The target was a CENP-V/GFA domain-containing protein from Alphaproteobacteria.

Target sequence: MINVGGEMSLRAQCACRSVSIELARDPVRCFVCHCDYCQRLTGSFGSAVAIFREQDVLAMSGDGIEFEPNMPKWPGLNKYVCPKCYSNVHWVNPKAFPGMRLVSLGCLDDPSAFKLARTVQNQYRPTWCPQLDATEAFEAYPE

Starting minibinder: FSKLEKRHFKHLVQILGEEDTLDVLREIFAKMGLSKEVIEQIVENAKQGNYDEAFRLIDSLPN

This is the structural model for those sequences.
């Protein structure tokens, strides 16, 4: 637990703990996307994400690799991946999430600390995945 | 610097909610050096659903 100007910090780590990111305060929001890309990306029901403002990033540690995945719908997405365990720890998308740092919720030291605000793209949610406990749920992206 | 599009704004509203989305945008525009008056003009149009006018104002901003 690190005290920075009287504030407590948060940490997210990859599975092997060699890559990490430190955040100055709680995420703005946590959400889950159930779209088919997020299902394939995670090999699961979707992607669970904690959203931070870029200014709240205190440090990045380890020898992560940045790369831009082939995502025609979301150009400019830049992922920060652990080369040893392939965890997708954090990323940015300046067009869709300007000024924000996105972190895989499961990489936080305590992912249970935060409530889900939104689930999106529920039209793709697998039938074996129940509706998650979130404040709001959306079937599709807005028009 | 980065150009904000209507579809990305609407997507962000779905993820964050309108109030938090507008707060993020205020911060970004202030960091770009926009006056408080211009920022609130953009935000007020967005709150009222006048997205064409809000994005017209955004598109008129210098790089």

All structures and outcomes below are computed predictions, untested by experiment.

The first variant, I15A, ranked lower than the starting design. In binder helix 1, Ile15 had rested against the target's Phe31, Phe97 and Val120. With alanine the binder could not be placed reliably, perhaps because a methyl group left this hydrophobic patch unfilled.

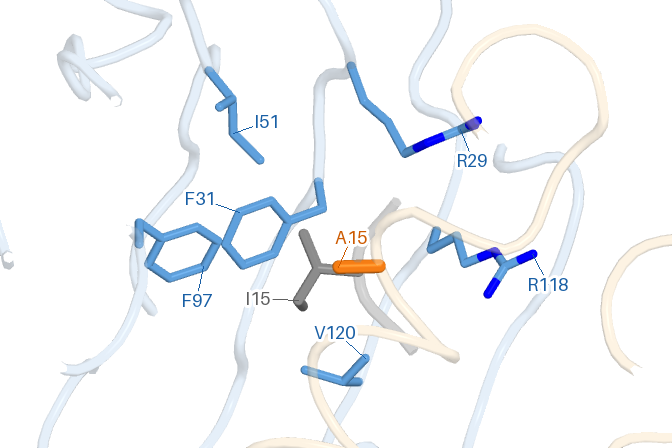
I15A, with the old side chain gray, the new one orange and target residues, including Phe31, Phe97 and Val120, blue. These views use one predicted model apiece and draw its polar contacts as dashes; the discussion ignores those that don't recur across predictions.

H11F/G17I improved the modelled interface and was carried forward. Phe11 kept the histidine's contacts with target Trp74, Phe97 and Tyr141 and added Phe31 and Val120, plausibly suiting this aromatic surface better. In the following loop, the Ile17 backbone hydrogen-bonded to target Arg118, which glycine had only grazed. The binder also shifted, and neither substitution could be credited alone.

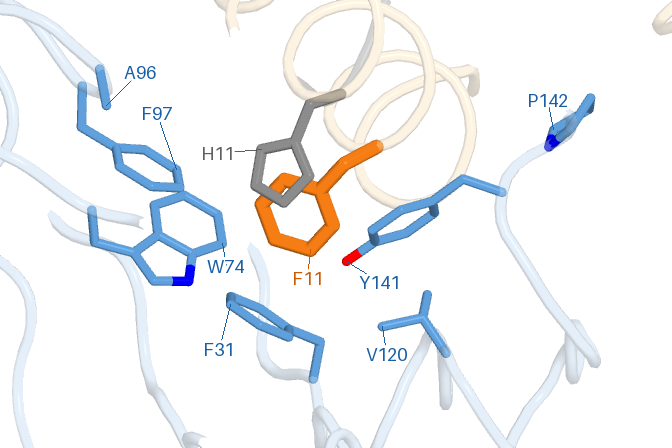
H11F among target Phe31, Trp74, Phe97, Val120 and Tyr141.

Y51Q left predicted affinity about level and was not kept. In helix 4, glutamine lost the tyrosine's packing against target Phe138. Other contacts rearranged around target Pro142 and Glu143, and the ring appeared dispensable.

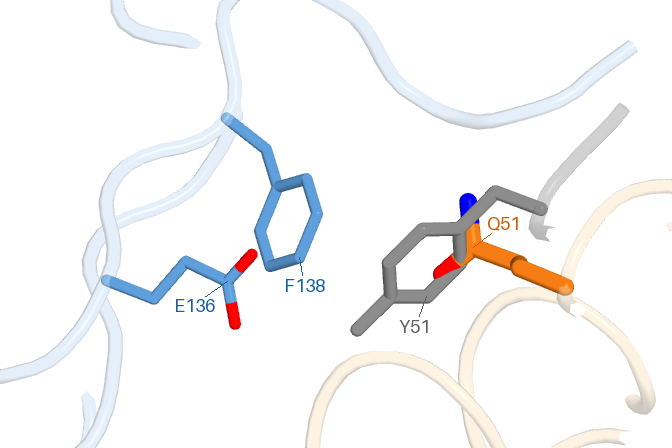
Y51Q near target Glu136 and Phe138.

With F55Y, predicted affinity rose, making this the best design so far. Both rings lay against target Pro142 from helix 4, so the contacts did not explain the benefit of the hydroxyl.

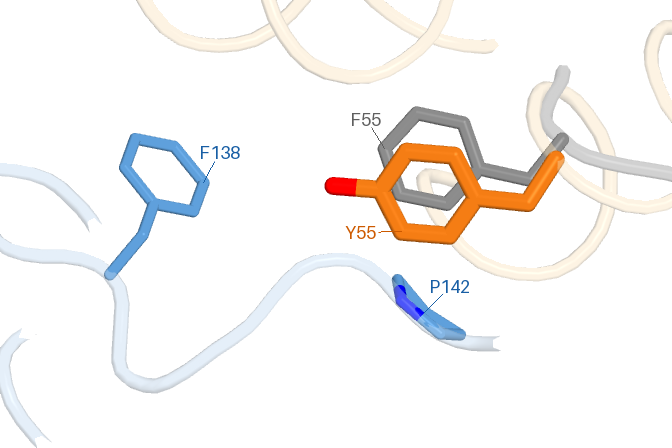
F55Y near target Phe138 and Pro142.

The reversion I17G was predicted to bind far worse. The backbone hydrogen bond to target Arg118 disappeared, the binder moved, and helix 1 lost contacts with target Lys73, Ala96 and Tyr141. In this sequence, glycine may have let the loop settle less favorably.

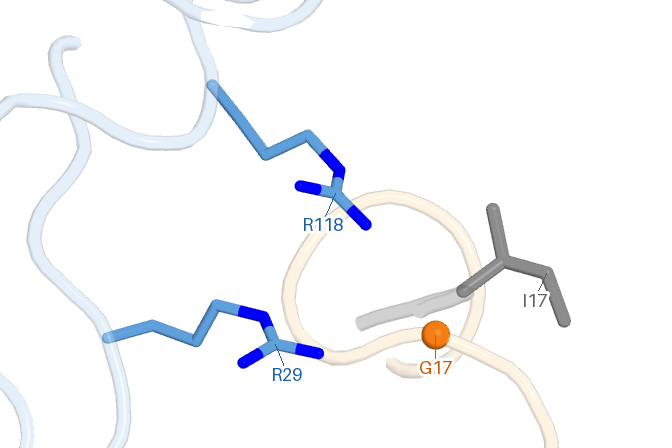
I17G beside target Arg29 and Arg118.

E18S ranked higher and was retained. Glu18 in the binder loop had formed salt bridges with target Arg29 and Arg118, whereas serine simply hydrogen-bonded to Arg29, and binder Thr21 lost its own bond to that residue. The contacts offered no clear reason for the gain, though a smaller side chain might have fitted more easily beside the arginines.

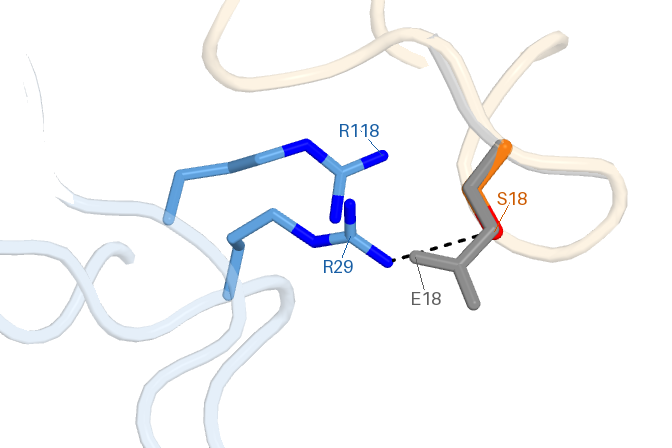
E18S beside target Arg29 and Arg118.

L16W gave a poorer predicted binder. At the end of helix 1, leucine had touched target Arg29, and tryptophan also reached target Val28, Ile51, Phe97 and Met100. However, binder Ile15, Val24 and Ile28 lost packing on that same surface, suggesting that the indole displaced its neighbors.

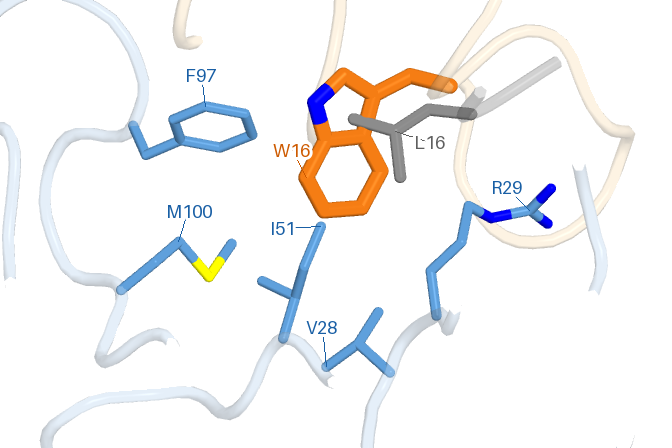
L16W among target Val28, Arg29, Ile51, Phe97 and Met100.

With I15P/E27Y/I28L, the modelled interface deteriorated sharply, and no dependable binding arrangement emerged. Previously, Ile15 had packed against target Phe31, Phe97 and Arg118. In helix 2, Glu27 had paired with target Arg53, and Ile28 had met target Pro98 and Met100. Proline could have distorted helix 1, and tyrosine removed a complementary charge, but their effects were not separated.

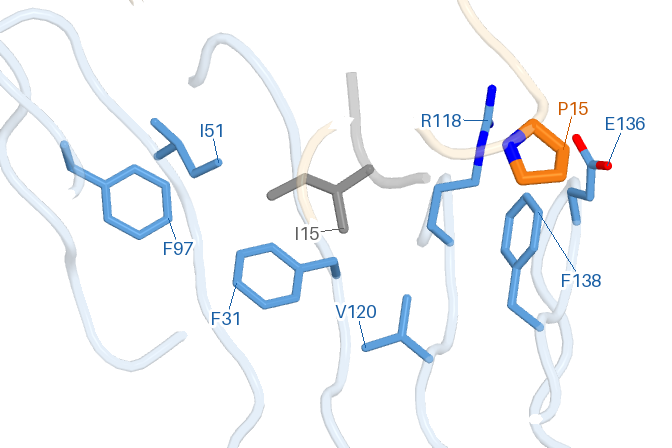
I15P, with the variant superimposed on the earlier pose, near target Phe31, Phe97, Arg118 and Val120.

I15F ranked far lower than the best design so far. Phenylalanine still met target Phe31 and Phe97 and reached Val120 and Tyr141, but the backbone hydrogen bond to target Arg29 was lost. Binder Phe11 also lost contact with target Phe31 and Val120, so the two rings probably competed for space.

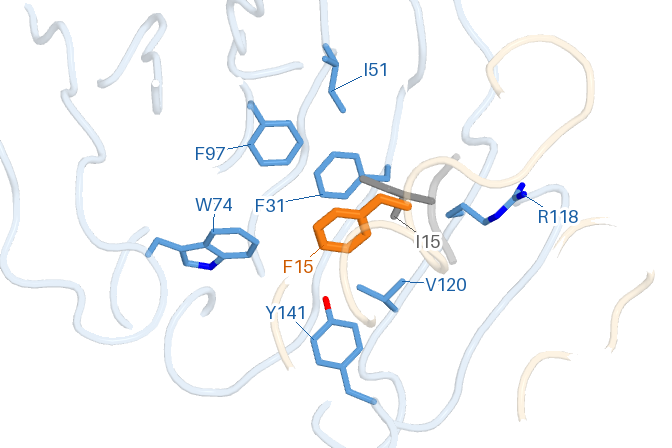
I15F among target Phe31, Phe97, Val120 and Tyr141.

I17G, now made alongside Ser18, was predicted to bind better and was kept. Glycine again gave up the backbone bond to target Arg118, but binder Ser18 picked up a hydrogen bond to that arginine. Binder His8 and Tyr51 gained bonds to the target's Lys73 backbone and Glu136, respectively. Only E18S distinguished this background from the earlier attempt, so the effect of glycine depended on its neighbor.

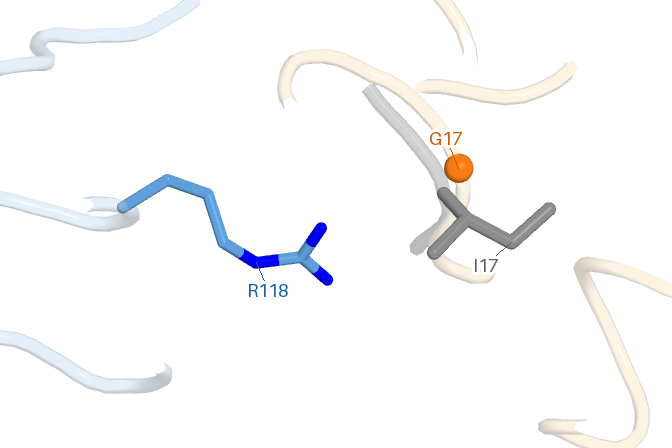
I17G beside target Arg118.

Predicted affinity fell steeply with S18V. Serine had hydrogen-bonded to target Arg29 and Arg118, whereas valine found no lasting contact. The binder shifted, and helix 1 lost contacts with target Lys73 and Pro75. A branched, nonpolar side chain seemed ill suited to this polar site.

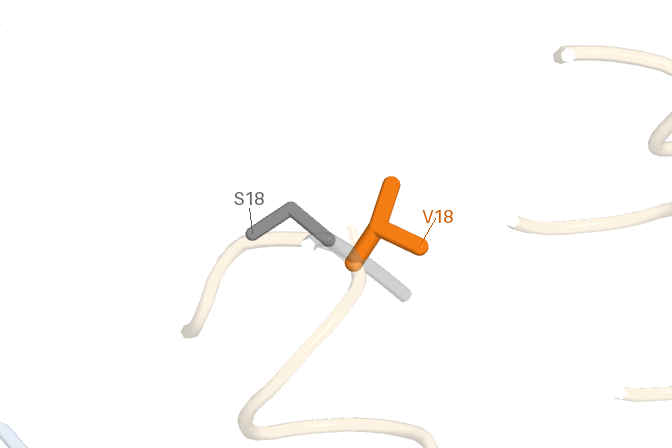
S18V, with the old binder superimposed on the new pose and no target residue near enough to draw.

R7F made little difference to the ranking and was set aside. In helix 1, arginine had no stable partner, while phenylalanine lay against target Lys73, Trp74 and Tyr141. Binder Lys10 lost its hydrogen bond to the target's Pro142 backbone, possibly offsetting the new packing.

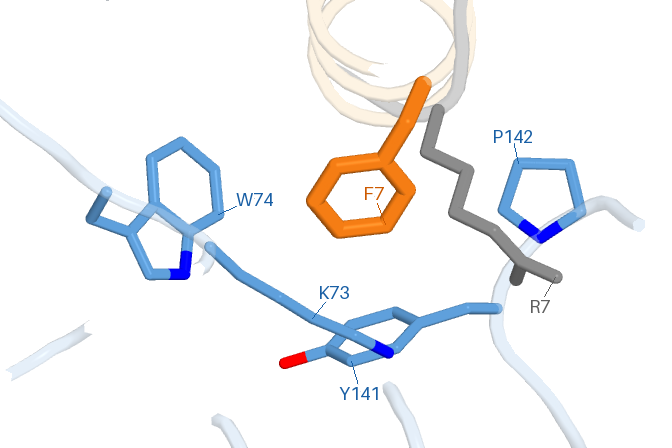
R7F near target Lys73, Trp74, Tyr141 and Pro142.

L4A/E27R/I28L was a much poorer predicted binder. Alanine lost the packing of Leu4, early in helix 1, against target Lys73 and Pro75. Arg27 broke the salt bridge with target Arg53 by reversing the charge, while Leu28 kept target Pro98 and Met100 and added Phe97. The first two substitutions looked the likelier causes, although none was isolated.

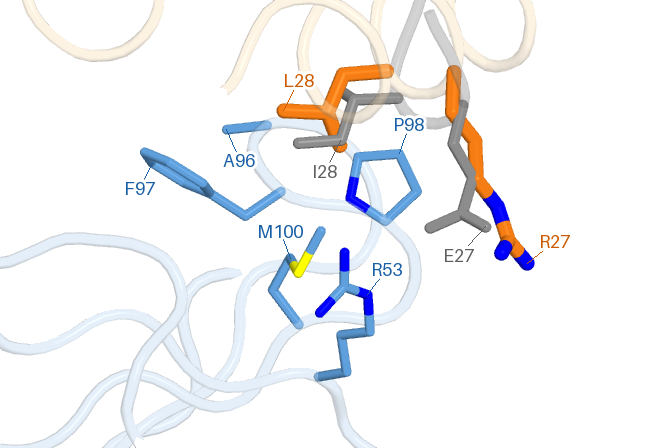
I28L and E27R near target Arg53, Phe97, Pro98 and Met100.

R7F/S18G/E37K ranked higher and became the best design so far. Phe7 packed against target Lys73, Trp74, Tyr141 and Pro142. Gly18 gave up serine's hydrogen bonds to target Arg29 and Arg118, but the binder's Gly17 backbone took over both partners. Position 37, in helix 3, made no persistent contact before or after. Since R7F alone had been neutral, the gain apparently required at least one of the other substitutions.

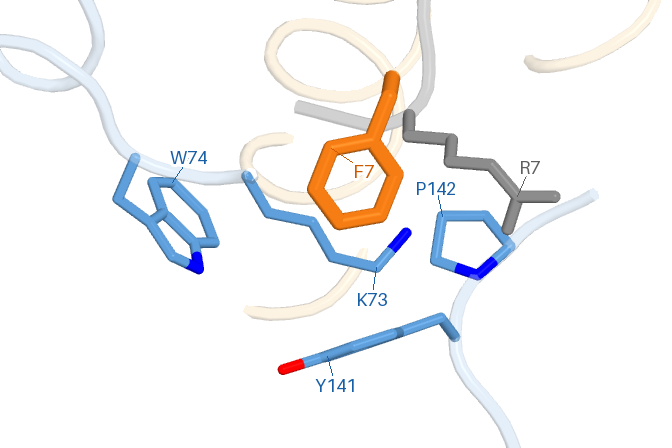
R7F among target Lys73, Trp74, Tyr141 and Pro142.

F7I/K10Y/L16F made predicted affinity fall greatly. Ile7 lost the ring's packing, and Tyr10 traded lysine's contacts with target Glu143 for Tyr141 and the Pro142 backbone. The binder moved, with Phe16 meeting target Tyr37, Met71 and Trp74 instead of Arg29. No single substitution could be blamed.

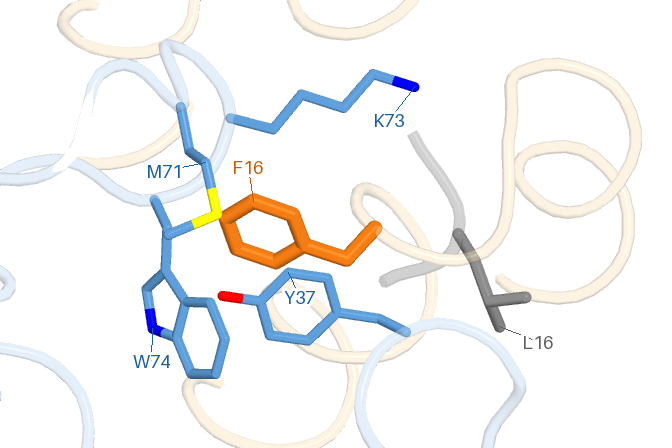
L16F, with the old binder superimposed on the new pose, near target Tyr37, Met71, Lys73 and Trp74.

Y51H was predicted to bind about as well, and Tyr51 stayed. Histidine still touched target Phe138 but lost the hydrogen bond and packing with Glu136. As with glutamine earlier, this position appeared tolerant.

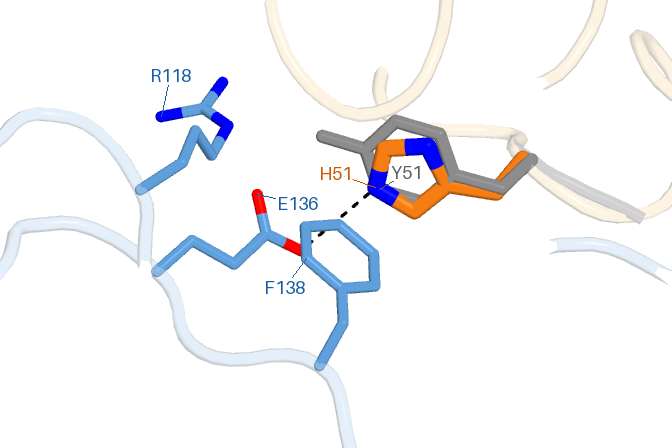
Y51H near target Arg118, Glu136 and Phe138.

T21D left the ranking essentially unchanged and was not adopted. In the binder loop, aspartate lost threonine's packing against target Val28 and Arg29 and its hydrogen bond to Arg29, forming no salt bridge in return. A new bond from binder Tyr51 to target Arg118 may have compensated.

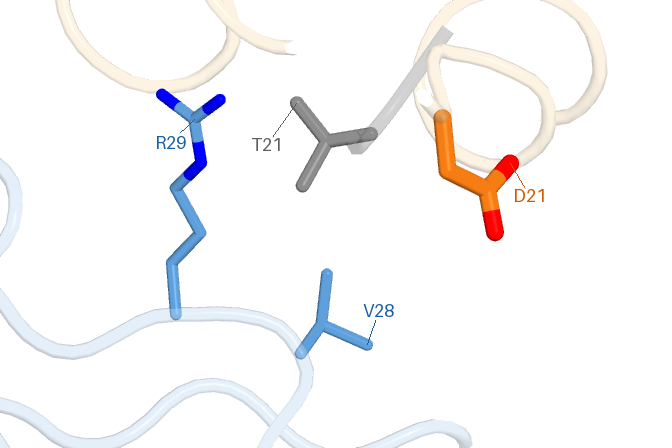
T21D beside target Val28 and Arg29.

The best design overall carried R7F/H11F/E18G/E37K/F55Y, with position 17 back at glycine. It ranked far higher than the start, and its interface was predicted with confidence.

Final sequence: FSKLEKFHFKFLVQILGGEDTLDVLREIFAKMGLSKKVIEQIVENAKQGNYDEAYRLIDSLPN

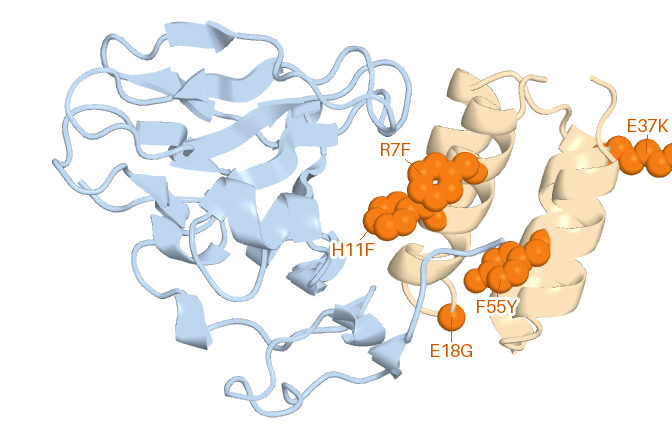
The final complex, with the target pale blue, the binder pale orange and side chains that differ from the start as orange spheres.

The predictions favored a binder whose helix 1 covered the target's aromatic patch of Phe31, Trp74, Phe97 and Tyr141. Phenylalanine at binder position 11 and isoleucine at 15 formed the center, with both alanine and phenylalanine ranking lower at 15. Leu4, Phe7, His8, Lys10 and Gln14 extended the binder's contacts along the helix, though their separate benefits were not established. In helix 2, the favored design kept an acidic Glu27 opposite target Arg53 and an aliphatic Ile28 against target Pro98 and Met100.

Facing target Arg29 and Arg118, the models preferred a small residue, serine or glycine, at binder position 18, and favored Gly17 only once Glu18 had been replaced. Tyrosine was preferred to phenylalanine at binder position 55, while 21 and 51 tolerated the substitutions tried. The predictions argued against a bulky aromatic at 16 and valine at 18 and, less certainly, against proline at 15, a shortened side chain at 4 or a positive charge at 27.